# Designing a minibinder for a Paramecium HIT domain-containing protein

The target is a HIT domain-containing protein from Paramecium.

Target sequence: MDYFKFGSLIIPGSLVFWNKQYCYCTIPVVKLLPGHVLLIPKRQSLRLQDLDPAEIFDLGLSVKFLTKSLEKYFDCTSSTVNVSSFSNESDGLNHCFIHIIPRKEGDIKKNDDLYGLLENYPNDFIRQFHNTLGLGNAFSDQMRDTLSQEAKKYKEFLQQCLHEEIKLK

Starting binder: MRIEIDLDRVDEFKDLAKEVADVYKKHGLIDDDDDIDFEALAIIALLLKSDPDNITFTIKNDRKKKKKQ

Structure prediction before any mutation:
């Protein structure tokens, strides 16, 4: 039904569980750890610093809320946050984005493996995006349904977190 | 919310957070009378310093300091 742009890519709205004025958050097709999500500015820009103050403000508030909420959801103690961008200009994906990954002690067998995985992430994402969301085969449909169900659970939980914050009856 | 801040960078973040707050007050994004959300401003400052060189930082939602100063 709905869709969201990520450079030249189209993200199905069923994967988006957080939708703000200037940014949105989606379940990634490449997940490094449970609870890994991508917070994406709606305006295409290669660098985060080139966004308007209102856009950056929206991202910052989202990072604050999402890290707190997802740490609670996954019973985690901290979150890894990484600002990244696609470096392959030939694909028309000149777009920055933010990784948010809830962390538990011992979740990565070797601590430095996560940073290597993040470095390779843009290329892995593009490859898996076309394999997972661009094809109408049975595997693609099953993966889409799985990601959509996860997004629905996150959306419901975040709505509960928002309700608790404004509940002053 | 926990924000782990390197002691060498604490003063840098305080100044940058104040600068960000002043810009946002000028743009009407926060009111002069509002309690300033320093956690959000610190996150914004970290995001801006993380410029697309894939800089990674850790947020802990715990206000305890690592070490007394």
């Amino acid at each position: 039904m709905d869709y969201f742009k990520f450079g030249s890519l189209i993200i199905p709205g069923s994967l988006v569980f957080w939708n703000k004025q200037y940014c949105y958050c989606t379940i990634p097709v490449v997940k490094l750890l449970p609870g890994h999500v991508l917070l994406i500015p709606k305006r295409q820009s290669l660098r985060l610093q080139d966004l308007d103050p209102a856009e950056i403000f929206d991202l910052g508030l989202s990072v604050k809320f999402l890290t707190k909420s997802l740490e609670k959801y996954f019973d985690c103690t901290s979150s890894t946050v990484n600002v990244s961008s696609f470096s392959n200009e030939s694909d028309g994906l000149n777009h920055c984005f933010i990784h948010i990954i809830p962390r538990k002690e011992g979740d990565i067998k070797k601590n430095d493996d996560l940073y290597g995985l993040l470095e390779n992430y843009p290329n892995d994402f593009i490859r898996q995006f076309h394999n997972t969301l661009g094809l109408g085969n049975a595997f693609s449909d099953q993966m889409r349904d799985t990601l959509s169900q996860e997004a629905k659970k996150y959306k419901e939980f975040l709505q509960q977190c928002l309700h608790e914050e404004i509940k002053l009856k | 919310m926990r924000i782990e801040i390197d002691l060498d960078r604490v003063d840098e973040f305080k100044d940058l957070a104040k600068e960000v707050a002043d810009v946002y007050k000028k743009h009407g994004l926060i009111d002069d009378d509002d309690d300033i959300d320093f956690e959000a401003l610190a996150i914004i400052a970290l995001l801006l310093k993380s410029d697309p060189d894939n800089i990674t930082f850790t947020i802990k939602n715990d206000r305890k300091k690592k070490k007394k100063q």

Every structure and outcome here comes from computation, so comparisons reflect predicted interfaces and no measured affinities.

## The second helix and its neighbors

What does I43Q + I44R do in the binder's second helix? The design is predicted to bind far worse, so the starting binder remains the parent sequence. Ile43 lay against the target's Val63 and Lys64, and Ile44 against its Phe57 and Gly60. The variant has no reliable pose, plausibly because polar and charged groups are costly to bury on this largely nonpolar surface.

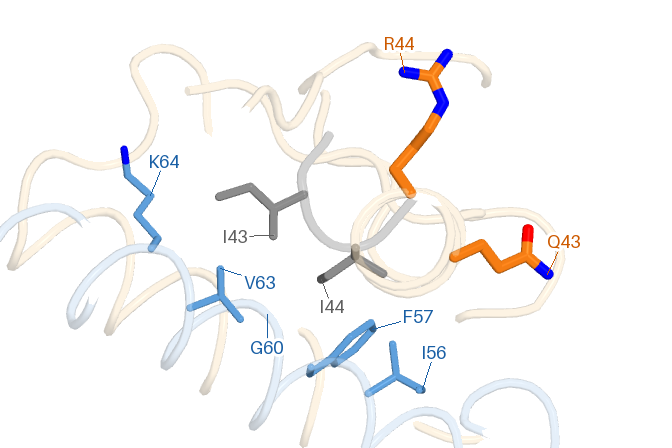
I43Q and I44R near target Val63, Lys64, Phe57 and Gly60, with old side chains in gray, new ones in orange and target residues in blue. Dashes in these pictures mark polar contacts in a single prediction; only those that persist from model to model count as bonds in the text.

How does L29I + I59K compare? It scores far below the parent sequence and is dropped. The binder's loop residue Leu29 covered target Pro53 and Ala54, while its strand residue Ile59 paired with the backbone of target Ser79 and touched Val81. No dependable pose emerges. A charge beside that valine may be unfavorable, but either change could be responsible.

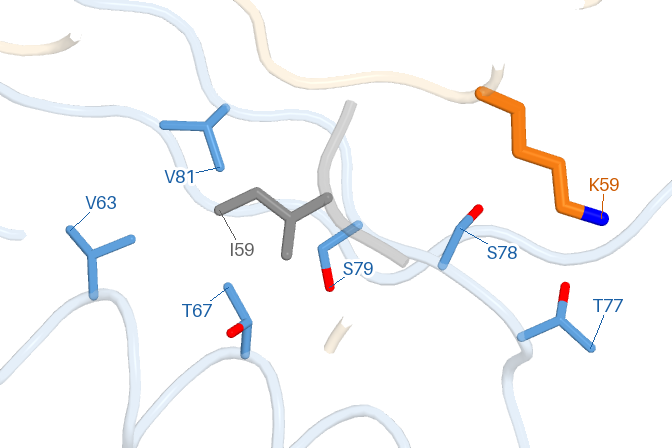
I59K near target Ser79 and Val81, with the variant laid onto the earlier pose.

What follows from E39I alone, in the second helix? Predicted binding is much weaker, and Glu39 stays. It rested against the target's Lys64 and formed a salt bridge with it. Isoleucine cannot pair with a charge and may also disturb the helix, though the variant's uncertain pose leaves the cause open.

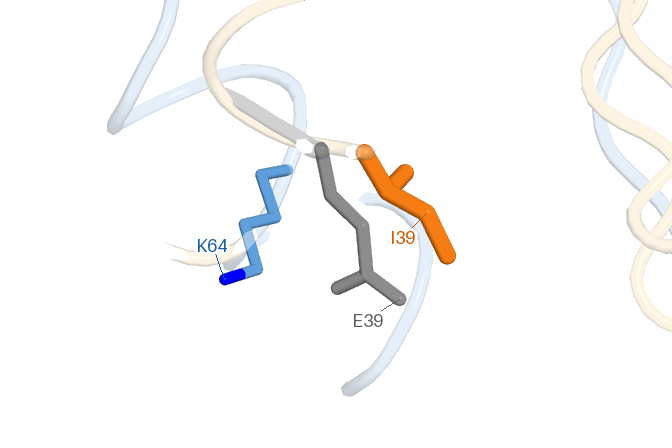
E39I beside target Lys64.

How does I44L + F57E + N61F fare? It underperforms badly in silico and is set aside. The binder's Ile44 contacted target Phe57 and Gly60, its own Phe57 lay on target Val81, and its Asn61 hydrogen-bonded to target Glu71. Putting an acid at a nonpolar contact and a ring at a polar one seems a poor match, but no trustworthy pose is available to confirm this.

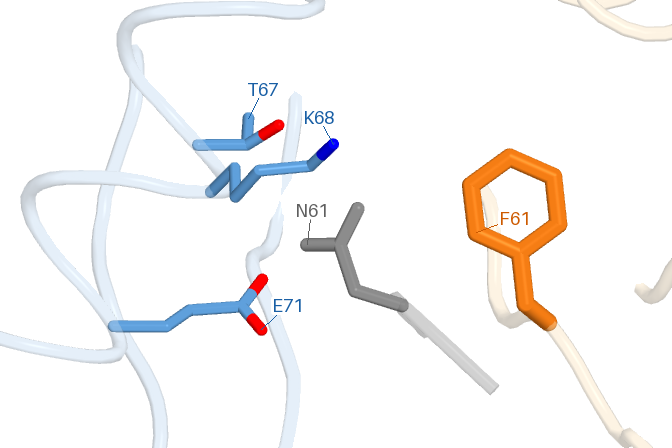
N61F near target Thr67, Lys68 and Glu71, with the variant laid onto the earlier pose.

## The rim and the end of the strand

Does D51E, in the loop after the second helix, alter the prediction? The design scores about level with the parent sequence, which is retained. Neither acid makes a lasting target contact. Nearby, the binder's Asn54 gains contact with target Ser84 while its Pro52 leaves target Arg47, a trade that apparently evens out.

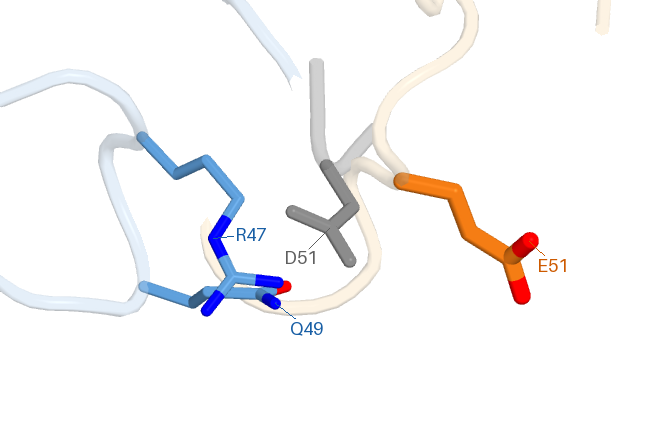
D51E near target Arg47 and Gln49.

What about V23Y + K68L, in the first helix and near the binder's C-terminus? This design is predicted to bind better and becomes the parent sequence. Val23 had no persistent target contact, whereas Tyr23 reaches target Pro53, and aromatic rings pack well on proline. The binder's Pro52 also picks up target Gln49. Its position 68 makes no consistent contact before or after, so the tyrosine is the likelier contributor, though it is not tested alone.

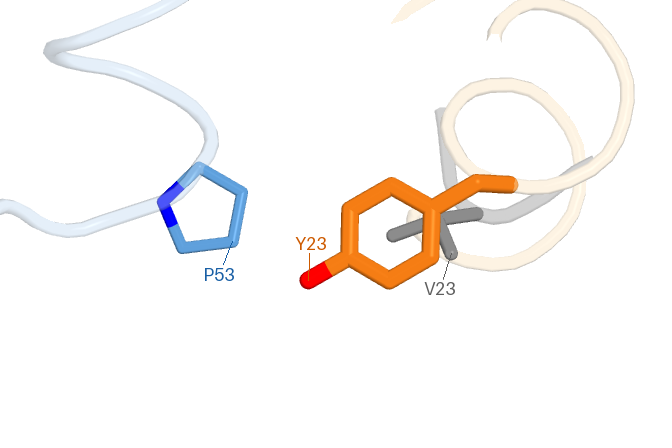
V23Y beside target Pro53.

How does F38Y + K60Y + N61R perform? It outperforms the parent sequence in silico, and all three changes are carried forward. Binder position 38 stays off the interface. On the strand, Tyr60 settles against target Ser78, which the lysine only grazed.

The binder's Asn61 hydrogen-bonded to target Thr67 and Glu71. The longer, charged Arg61 keeps the Thr67 bond, forms a salt bridge with Glu71, and adds hydrogen bonds to the backbones of target Lys64 and Thr77. This network may explain the gain, although the credit cannot be divided. The binder's Glu39 loses its salt bridge here, so that bridge alone probably does not explain the E39I result.

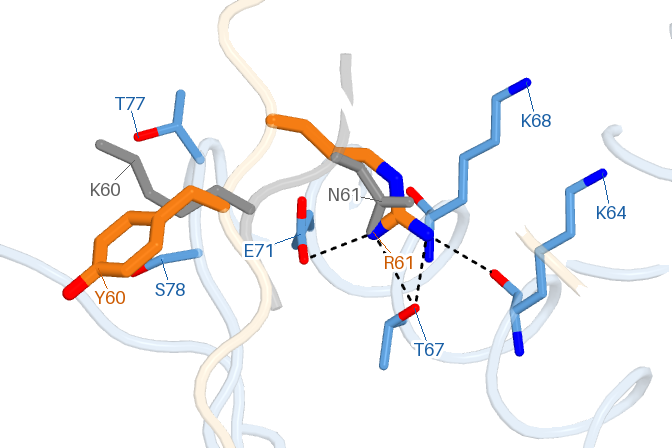
N61R and K60Y near target Lys64, Thr67, Glu71, Thr77 and Ser78.

## The hydrophobic pocket and its surroundings

What is the effect of D37F + L47W + S50P? Predicted binding is far weaker, and the changes are discarded. The binder's Asp37 formed a salt bridge with target Lys64, Leu47 sat among target Leu48, Leu59 and Ile98, and Ser50 touched target Val83. The variant cannot be placed with confidence. A lost charge pair, an overfilled pocket and a proline straining the helix are all plausible causes.

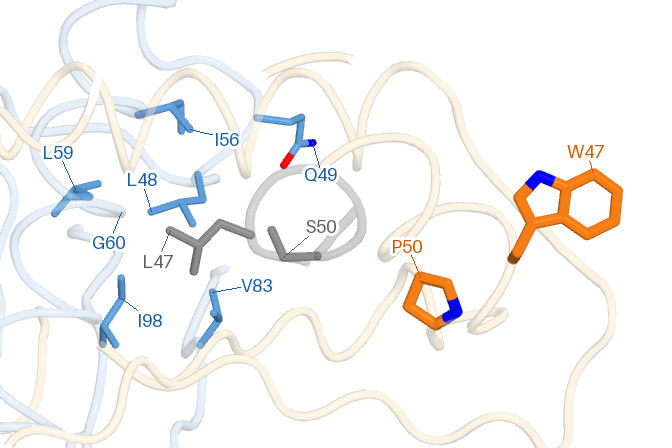
L47W and S50P near target Leu48, Leu59, Val83 and Ile98, with the variant laid onto the earlier pose.

Where does R2E + L48I rank? It scores below the parent sequence and is not kept. Arg2, on the binder's first strand, formed a salt bridge with target Asp112 and lay against Tyr115. Glu2 hydrogen-bonds to that tyrosine but loses the bridge. Binder position 48 contacts target Ile56 either way, which makes the charge reversal the likelier cause.

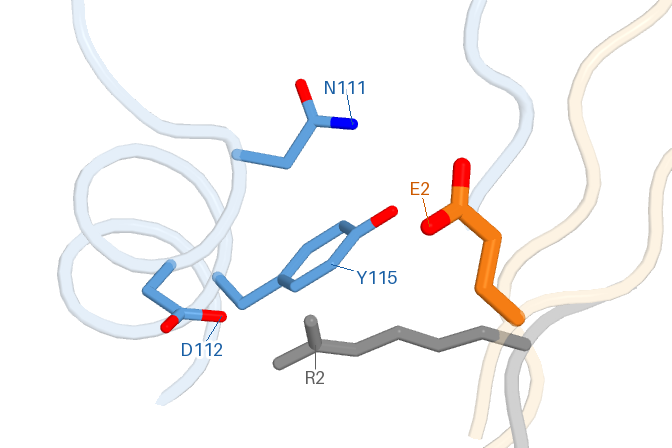
R2E near target Asn111, Asp112 and Tyr115.

## Around the target's helices

What happens with R61M alone? The change is predicted to diminish binding, so Arg61 remains. Methionine is also long and flexible, yet it merely brushes target Thr67, Glu71 and Thr77, and the arginine's hydrogen bonds and salt bridge disappear. The binder's Glu39 regains its bridge to target Lys64 without making up the difference. The site appears to reward polar chemistry more than length.

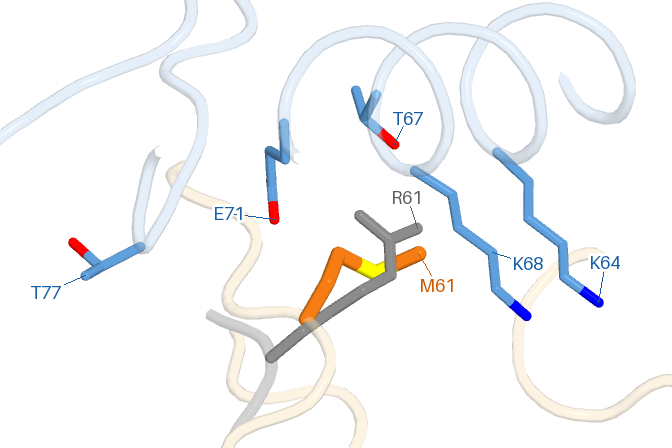
R61M near target Thr67, Glu71 and Thr77.

How does Y24F + R63G, in the first and third helices, compare? Predicted binding is about unchanged, and the parent sequence stands. The binder's Phe24 still covers target Pro53 and Phe57 but lacks the tyrosine's hydrogen bond to the Pro53 backbone. Binder position 63 has no regular contact in either form. The ring seems to matter more than its hydroxyl, though new contacts from the binder's tail to target Arg103 and Asn111 could mask a loss.

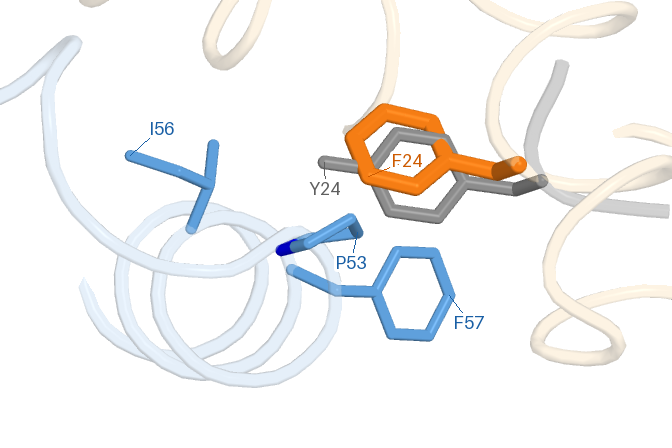
Y24F near target Pro53, Ile56 and Phe57.

And H27A, in the first helix? It scores much like the parent sequence and is not adopted. His27 touched target Pro53, and alanine no longer does so consistently. With the binder's Tyr23 and Tyr24 already on that proline, the histidine may add little.

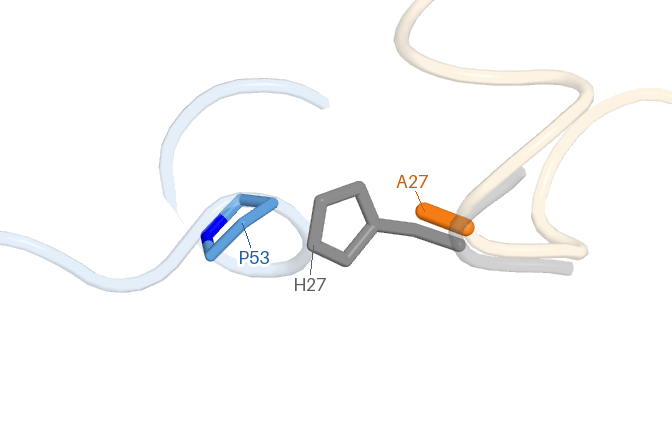
H27A beside target Pro53.

What comes of R2A + L29M + Y60P? The design is predicted to bind much worse and is dropped. The binder's Met29 keeps leucine's contacts with target Ala54 and Phe57. Ala2 still touches target Tyr115 but loses the salt bridge to Asp112, and Pro60 hardly reaches target Ser78. Proline suits strands poorly, and the neighboring Arg61 loses its bond to the target's Lys64 backbone. The changes at 2 and 60 are thus the stronger suspects.

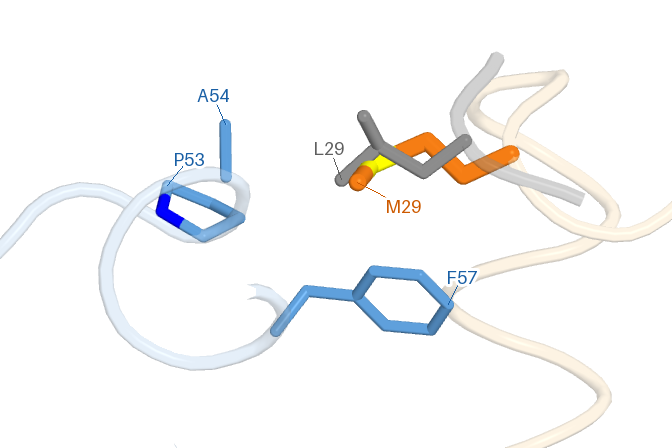
L29M near target Pro53, Ala54 and Phe57.

## The paired strands and the nonpolar face

How does L29E + A40I + T56R fare? It scores far below the parent sequence, which stays in place. The binder's Leu29 lay on target Ala54 and Phe57, Ala40 skimmed target Leu61 and Lys64, and Thr56 hydrogen-bonded to target Asn82 while touching Tyr115. No reliable pose is found. Charge on a nonpolar patch, or extra bulk at 40 or 56, could be responsible.

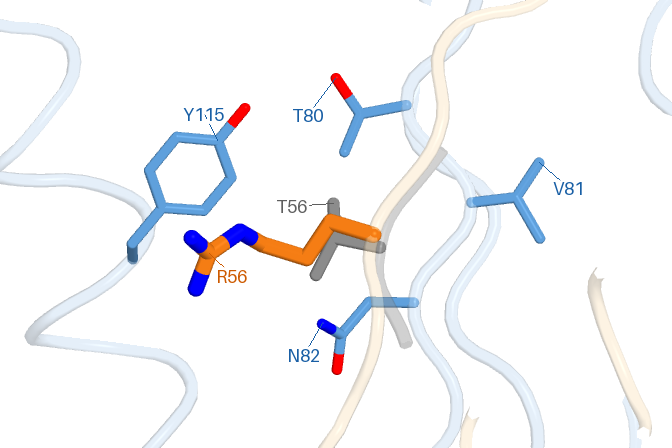
T56R near target Thr80, Asn82 and Tyr115.

What does T56L do by itself on the binder's strand? Predicted binding is roughly the same, and Thr56 is retained. Leucine gives up the hydrogen bond to target Asn82, keeps contact with Tyr115 and adds Thr80. The extra packing may offset the lost bond.

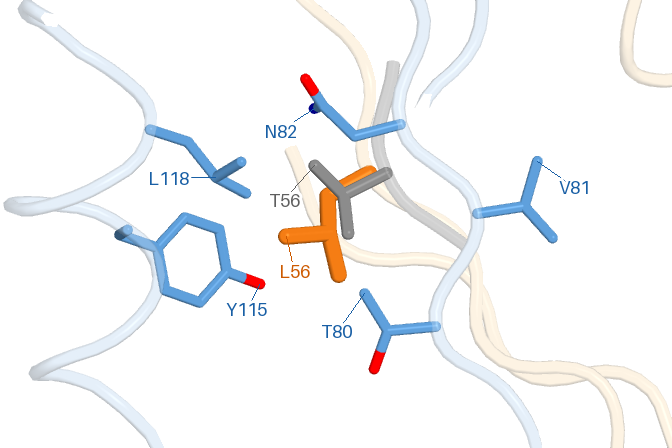
T56L near target Thr80, Asn82 and Tyr115.

What about L47M in the second helix? It is predicted to boost binding, and this design becomes the parent sequence. Met47 keeps leucine's contacts with target Leu48, Leu59 and Ile98 and also reaches Gly60 and Val83. An unbranched, flexible side chain probably follows the pocket's shape more closely. Elsewhere, the binder's Thr58 gains a hydrogen bond to target Thr80, while its Tyr24 loses the bond to the target's Pro53 backbone and its Ile59 stops touching target Val81.

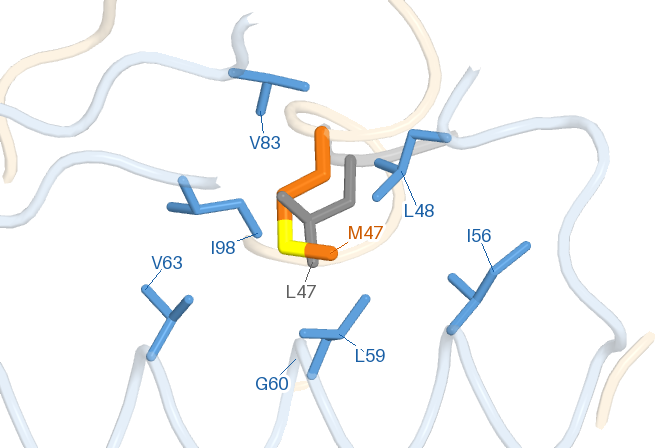
L47M among target Leu48, Leu59, Gly60, Val83 and Ile98.

How does L29V + K64S compare? It underperforms in silico and is not carried forward. The binder's Leu29 spanned target Pro53, Ala54 and Phe57, whereas the shorter valine reaches only Pro53. The binder's position 64, in its third helix, has no stable contact either way. Reduced coverage at 29 is the likelier explanation, even though binder Asp51 gains a salt bridge to target Arg47.

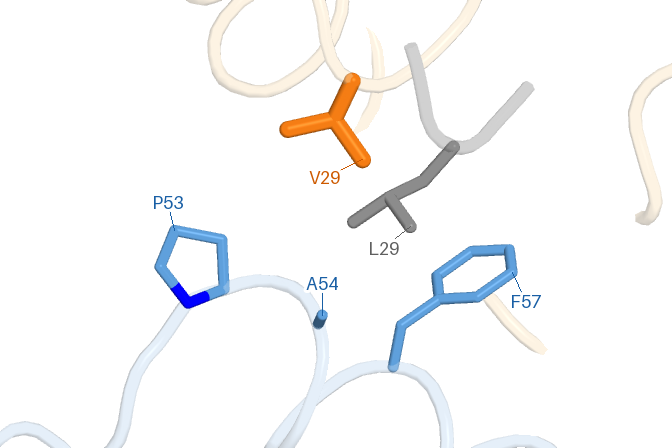
L29V near target Pro53, Ala54 and Phe57.

## What this target wants from a binder

The best design overall carries V23Y + F38Y + L47M + K60Y + N61R + K68L. It is predicted to bind far better than the starting binder, with a confidently modelled interface.

Final binder: MRIEIDLDRVDEFKDLAKEVADYYKKHGLIDDDDDIDYEALAIIALMLKSDPDNITFTIYRDRKKKKLQ

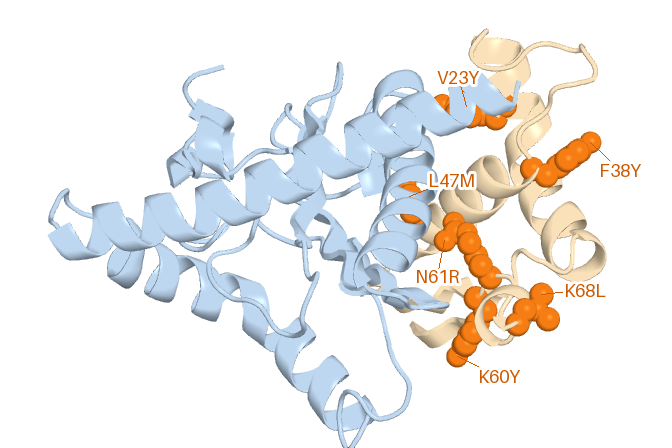
The final complex, with the target in pale blue, the binder in pale orange and side chains that differ from the start as orange spheres.

The predictions favor a nonpolar face on the binder's second helix, with isoleucines at 43 and 44 and flexible Met47 in the pocket formed by target Leu48, Leu59, Val83 and Ile98. They also favor aromatic rings at binder positions 23 and 24 and a leucine at 29 to cover the target's Pro53, Ala54 and Phe57.

In the models, binder residues 55 to 61 pair with the target's backbone from Val83 to Thr77, with the binder's Phe57 on target Val81. Complementary charges are favored around this core: binder Arg61 for target Glu71, Arg2 for target Asp112, and Asp37 and Glu39 near target Lys64. Binder positions 27, 51 and 56 show some tolerance.

The predictions argue against nonpolar replacements for the binder's Glu39 or Arg61, each tested alone. Evidence from combined changes also cautions against charges on the nonpolar face, losing Arg2, shortening Leu29, a bulky ring at 47, and proline in the contacting helix or strand.